# Fitting an antibody to a SAF domain-containing protein

How do you grip a surface where greasy side chains sit beside charges and exposed backbone? Covering the nonpolar parts is usually rewarding, but every polar group buried along with them needs a partner to replace water. That is the problem posed by this site on a SAF domain-containing protein from unclassified Candidatus Rokubacteria.

The target sequence: MAAVLHLLKGADVSLPLTVIAQEVRAGDDVTVALLPGAPTPAALPAGVLVRRVGADLSCGQLLDLVFAADRVVTW

The starting antibody Fv: VH: EVQLVQSGAEVKKPGASVKVSCKASGYTITSYPMHWVRQAPGQGLEWIGGINISLGLTIYRRKFQGRVTMTADTSTSTVYMELSSLRSEDTAVYYCARTRFYALAYWGQGTLVTVSS VL: DVQVTQSPSSLSASVGDRVTITCRSSQSLLYYNYNYFLSWYLHKPGKAPQLLIYETSNRASGVPDRFSGSGSGTDFTLTISSLQPEDFATYYCMQGLRLPQTFGQGTKVEIK

All structures and binding effects here come from computation, not measurement. H: and L: mark the binder's heavy and light chains, unprefixed residues belong to the target, and numbering is sequential along each chain. Each round mutates the parent, the best design so far.

## Around the helix and the N-terminus

Q: Does H:P33→F leave affinity intact?

A: No, predicted affinity drops sharply. The CDR-H1 proline rests against F67 on the target's helix. A phenyl ring may crowd that spot, but the variant has no reliable pose to inspect.

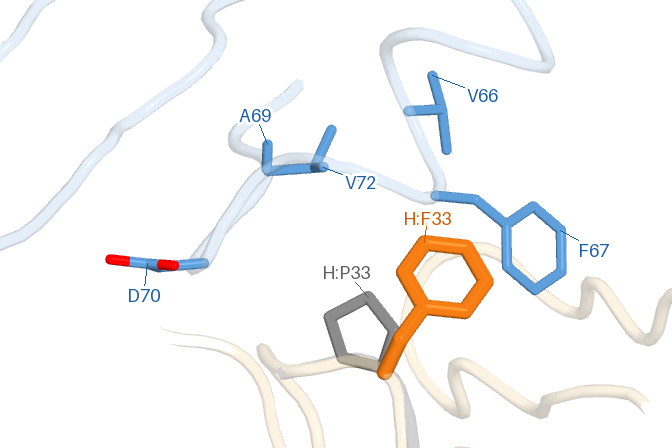
H:P33→F near F67 and V72, with the old side chain gray, the new one orange and target residues blue. Here and below, any dashes link polar atoms that lie close in one sampled model; the discussion ignores those that don't recur across predictions.

Q: What's the verdict on H:R100→N/L:Q101→M?

A: Unfavourable, with much weaker predicted binding. In the parent, H:R100 hydrogen-bonds to the M1 backbone and L:Q101 grazes F67 and A68. The variant cannot be placed confidently, and neither mutation can be blamed alone.

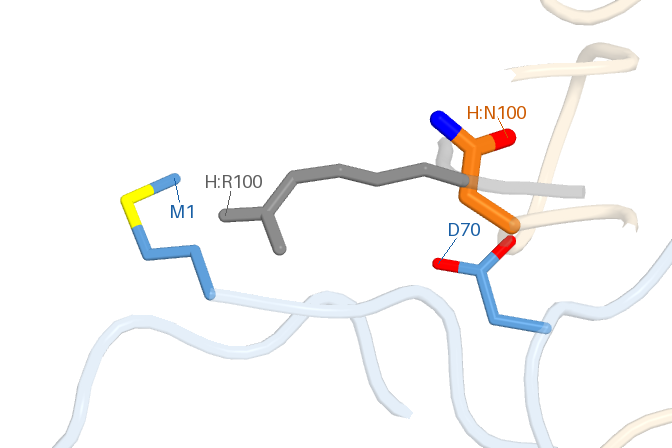
H:R100→N laid onto the parent's pose, near M1 and D70.

## The strand beside the helix

Q: Does H:S31→Y/L:Y31→G bind more tightly than the parent?

A: Yes, it is predicted to, and it becomes the parent. H:Y31 still touches R71 and adds a backbone-to-backbone hydrogen bond with V72. L:G31 gives up the old tyrosine's contacts with T31, L49 and L65. Either mutation could be behind the gain.

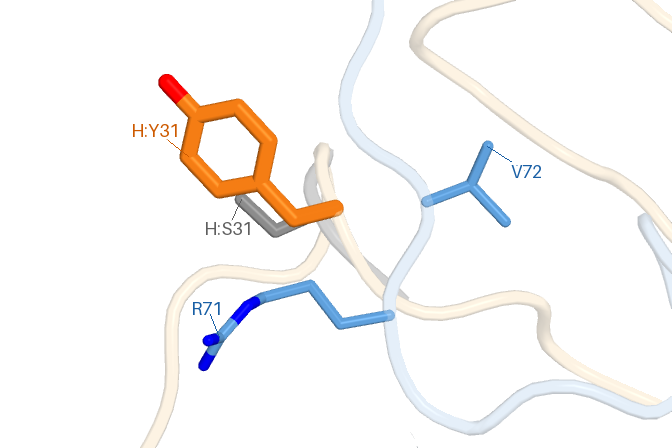
H:S31→Y beside R71 and V72.

Q: Is H:N52→L better, worse or a tie?

A: Better, by prediction, and it is carried forward. This CDR-H2 position exchanges V66 for V72 while keeping F67. Leucine probably suits the nonpolar surface between helix and strand better than a polar amide.

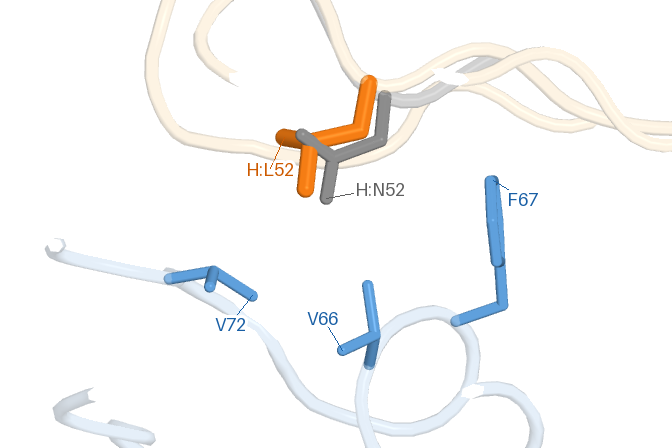
H:N52→L among V66, F67 and V72.

Q: H:L55→T/H:F101→L would impair recognition of the target. True?

A: Not true; modelled recognition stays about steady, and the parent stands. Threonine loses the contact with T74. In CDR-H3, leucine preserves the packing against M1 and A2 and the backbone bond to D70, suggesting the ring is dispensable.

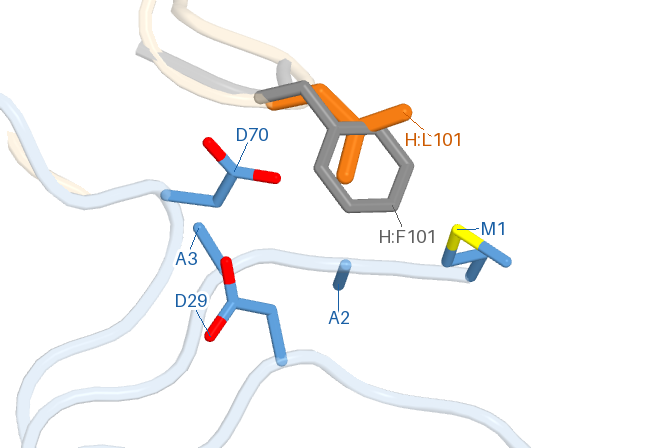
H:F101→L near M1, A2 and D70.

## The face of the helix

Q: Does affinity survive L:L99→R?

A: No, computed affinity drops. This CDR-L3 leucine lies across L63, D64 and F67. Arginine keeps the backbone bond to D64 and adds a salt bridge there, but packs only against L63. The charge pair apparently cannot repay the lost packing.

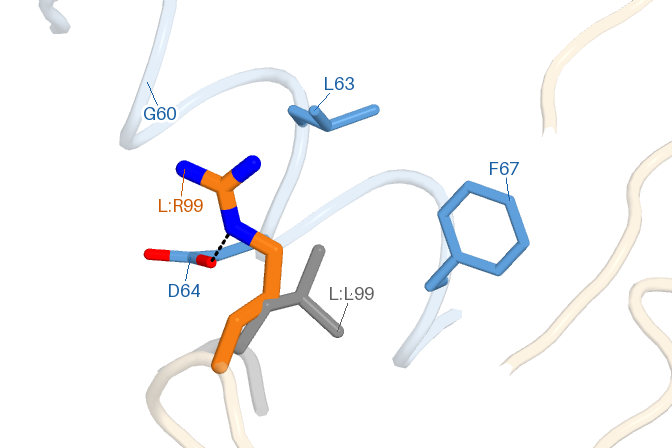
L:L99→R beside L63, D64 and F67.

Q: How does H:P33→M/H:G50→I fare?

A: Unfavourably, with far weaker binding predicted. Both larger side chains reach F67, and methionine also touches V66 and A69. However, H:H35 loses its packing and its hydrogen bond with F67, so the added bulk may displace a useful neighbour.

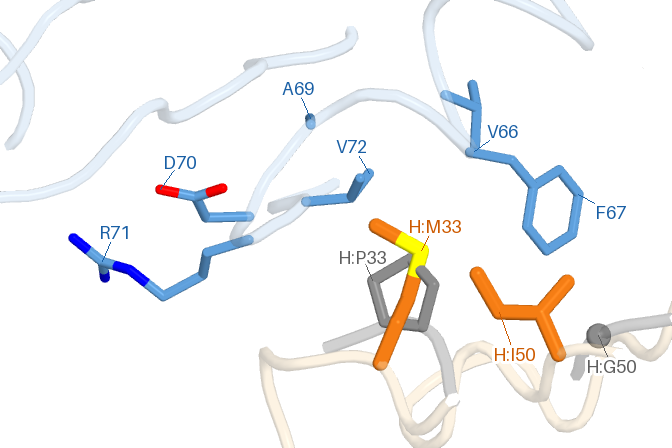
H:P33→M/H:G50→I around V66, F67 and A69.

## CDR-H2 along the strand

Q: Does H:S54→Y tighten binding relative to the parent?

A: No, predicted binding is weaker. Serine only brushes V72, whereas tyrosine covers V72, V73 and T74 and hydrogen-bonds to T74. H:L55 loses T74, but that loss was tolerated earlier, so the contacts leave this result unexplained.

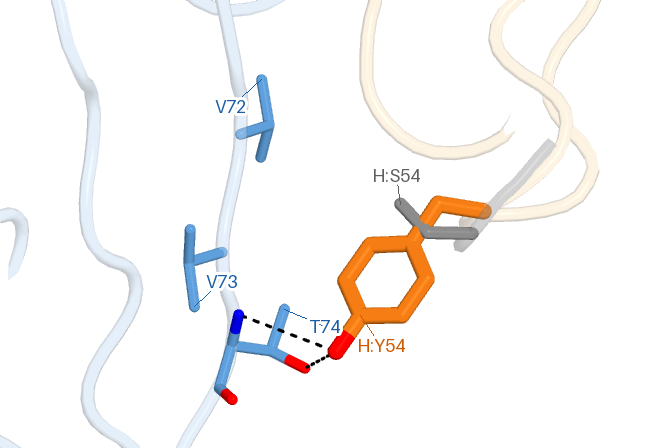
H:S54→Y alongside V72, V73 and T74.

Q: Better, worse or tie for H:L52→I/H:L55→S?

A: Worse, by a wide predicted margin. Isoleucine touches V66 instead of V72, serine lets go of T74, and H:L57 slips off F67. Side-chain shape at H:52 may matter as much as greasiness, though the two mutations are not separated.

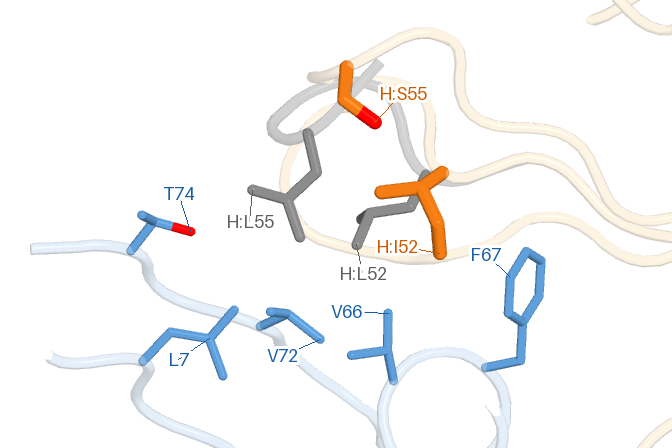
H:L52→I/H:L55→S near V66, F67, V72 and T74.

## CDR-H3 and the end of the helix

Q: H:Y31→S/H:T99→R would harm recognition. True?

A: Not true; recognition is expected to improve, and this becomes the parent. The restored serine keeps the V72 backbone bond, which therefore needs no tyrosine. H:T99 bonded to the A69 backbone; arginine instead bonds to that of F67 and lies against A68. L:Q101 also gains a bond to the F67 backbone. Satisfying free carbonyls at the helix end may help, though neither mutation is tested alone.

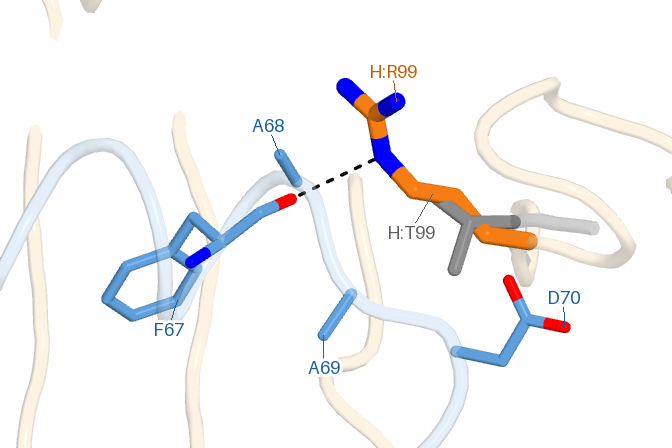
H:T99→R near F67, A68 and A69.

Q: Does H:Y32→K/H:R99→I preserve affinity?

A: No, modelled affinity falls. Lysine forms a salt bridge with D70 but sits near the like-charged R71, where tyrosine packed against both. Isoleucine trades F67 and A68 for A69, and H:F101 and H:Y102 lose their backbone bonds to D70. Any of these losses could contribute.

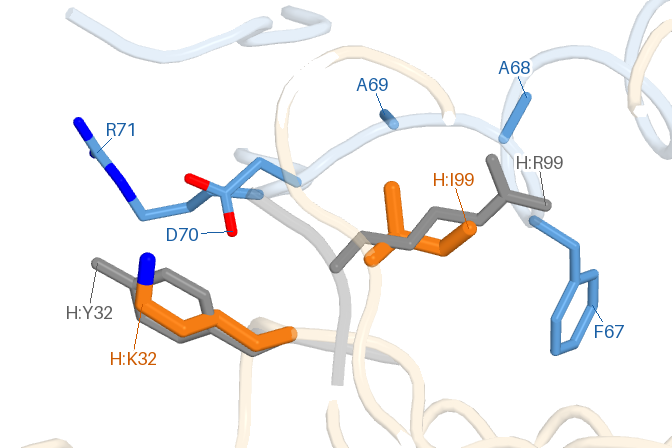
H:Y32→K/H:R99→I around F67, A69, D70 and R71.

Q: What's the verdict on H:F101→V?

A: Neutral. Predicted binding hardly moves, so the parent stays. Valine loses A2 but retains M1 and the backbone bond to D70, again suggesting that a smaller nonpolar residue suffices.

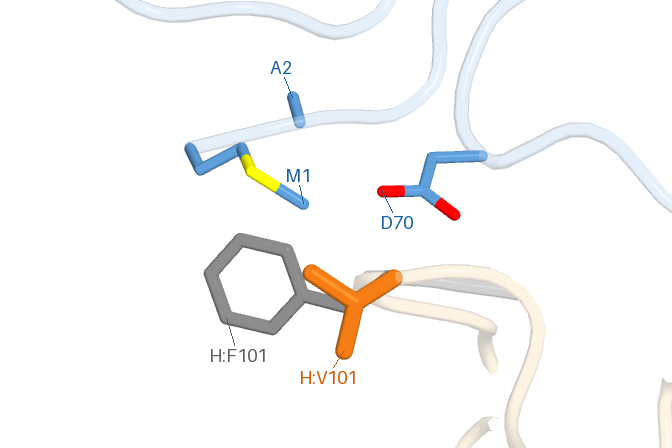
H:F101→V beside M1, A2 and D70.

Q: Does H:R99→M/L:Y32→L hold the target more tightly than the parent?

A: No, computed binding is essentially unchanged, and the pair is set aside. Methionine keeps A68 without the F67 hydrogen bond, so that bond may not be essential. In CDR-L1, leucine keeps L65 and swaps L49 and L57 for R51. The two effects could also cancel.

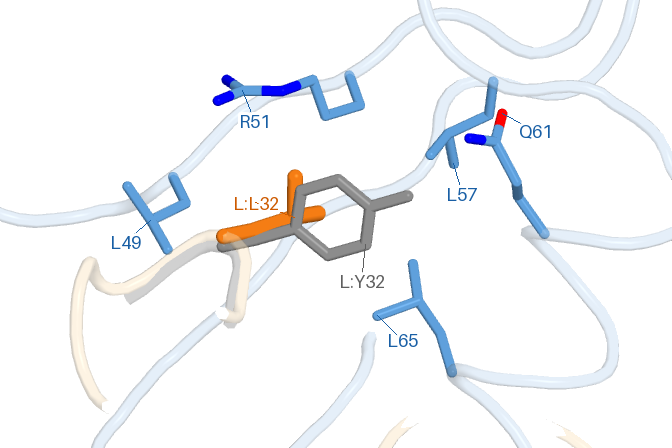
L:Y32→L among L49, R51, L57 and L65.

## The F67 pocket and its charged borders

Q: How should H:L57→W/H:I59→Y be tagged: better, worse or tie?

A: A predicted tie, leaving the parent in place. Both original residues touch F67. Tyrosine still does, while tryptophan moves to L7, L62, L63 and V66. The wider coverage brings no evident gain, perhaps because H:57 and H:L52 both leave F67.

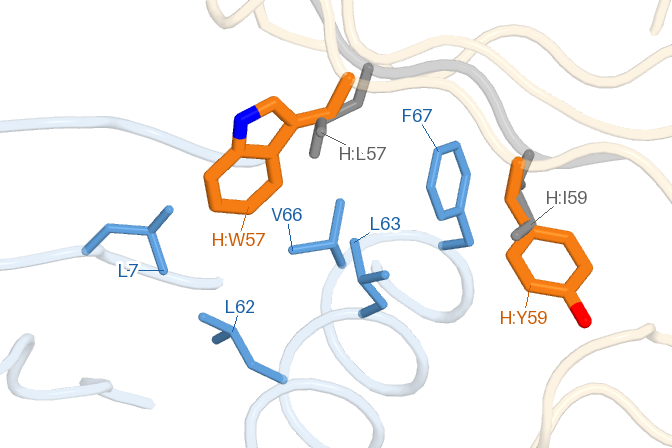
H:L57→W/H:I59→Y near L7, L62, L63, V66 and F67.

Q: H:G50→R would impair recognition. True?

A: True, and severely so in the prediction. Glycine sits just within reach of F67. No dependable pose emerges for arginine, but a long, charged side chain plausibly finds too little room there.

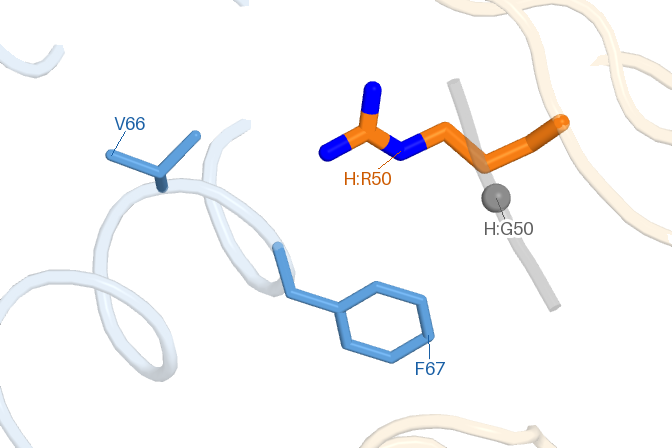
H:G50→R near V66 and F67.

Q: Does L:L97→E leave affinity intact?

A: Yes, predicted affinity is about the same, and the parent is retained. Both residues merely skim D64. Neighbouring L:R98 loses its salt bridge to D64, suggesting that this pair contributes little.

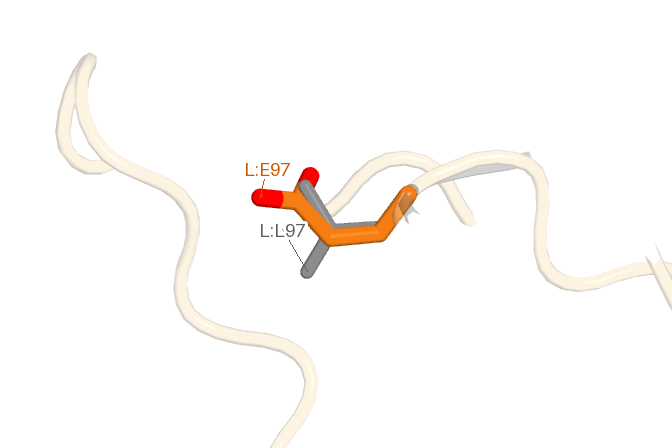
L:L97→E, with no target residue close enough to draw.

Q: What's the call on H:Y32→N/H:I59→M?

A: Unfavourable, with weaker binding expected. Asparagine replaces the packing against D70 and R71 with a hydrogen bond to the D70 backbone, while methionine keeps F67 and adds L63. Both rounds that remove H:Y32 fare worse, hinting that its ring matters, though each includes another mutation.

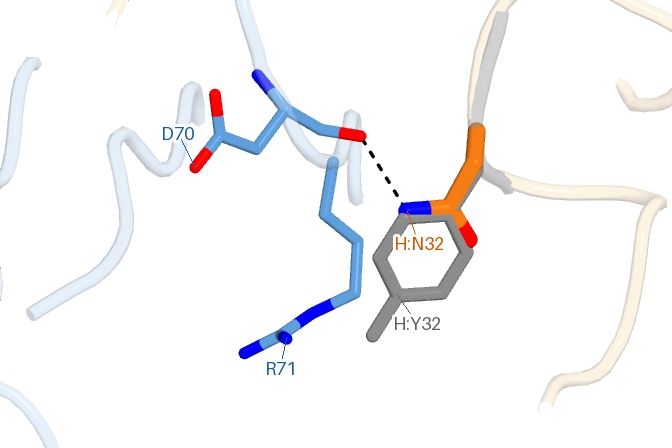
H:Y32→N beside D70 and R71.

## What this surface wants

The best design comes from round ten and is predicted to bind far better than the start. It carries H:N52→L/H:T99→R/L:Y31→G, with H:31 back at serine.

Its sequence: VH: EVQLVQSGAEVKKPGASVKVSCKASGYTITSYPMHWVRQAPGQGLEWIGGILISLGLTIYRRKFQGRVTMTADTSTSTVYMELSSLRSEDTAVYYCARRRFYALAYWGQGTLVTVSS VL: DVQVTQSPSSLSASVGDRVTITCRSSQSLLGYNYNYFLSWYLHKPGKAPQLLIYETSNRASGVPDRFSGSGSGTDFTLTISSLQPEDFATYYCMQGLRLPQTFGQGTKVEIK

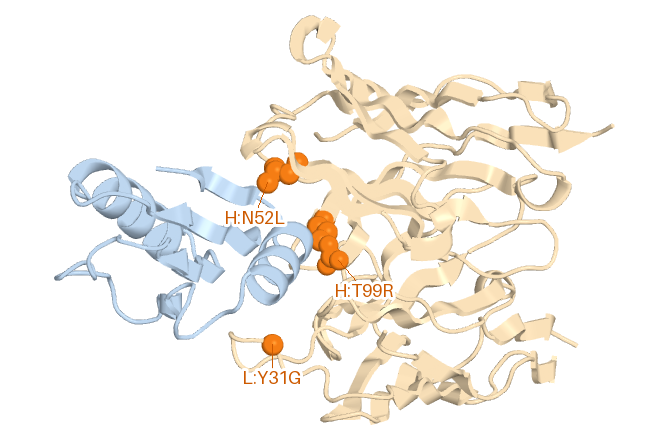
The final complex, with the target pale blue, the binder pale orange and side chains that differ from the start as orange spheres.

The predictions favor a snug, mostly nonpolar pocket around F67, built from H:P33, H:H35, H:L52, H:L57, H:I59 and L:L99. Leucine at H:52, spanning F67 and V72, is the only gain traced to a single mutation. H:33 and H:50 do best left small, while H:57 and H:59 together tolerate aromatics.

Around that pocket, the favored design pairs with the target's backbone: H:H35, H:R99 and L:Q101 at F67, and H:S31 at V72. H:99 seems to suit a long side chain that reaches A68, and H:32 a tyrosine across D70 and R71. The backbones of H:F101 and H:Y102 hold D70, and H:101 accepts smaller nonpolar residues.

The predictions argue against bulk at H:33, H:50 or H:54, and against trading good packing for a salt bridge. On this surface, extra contacts alone are a poor guide to modelled affinity.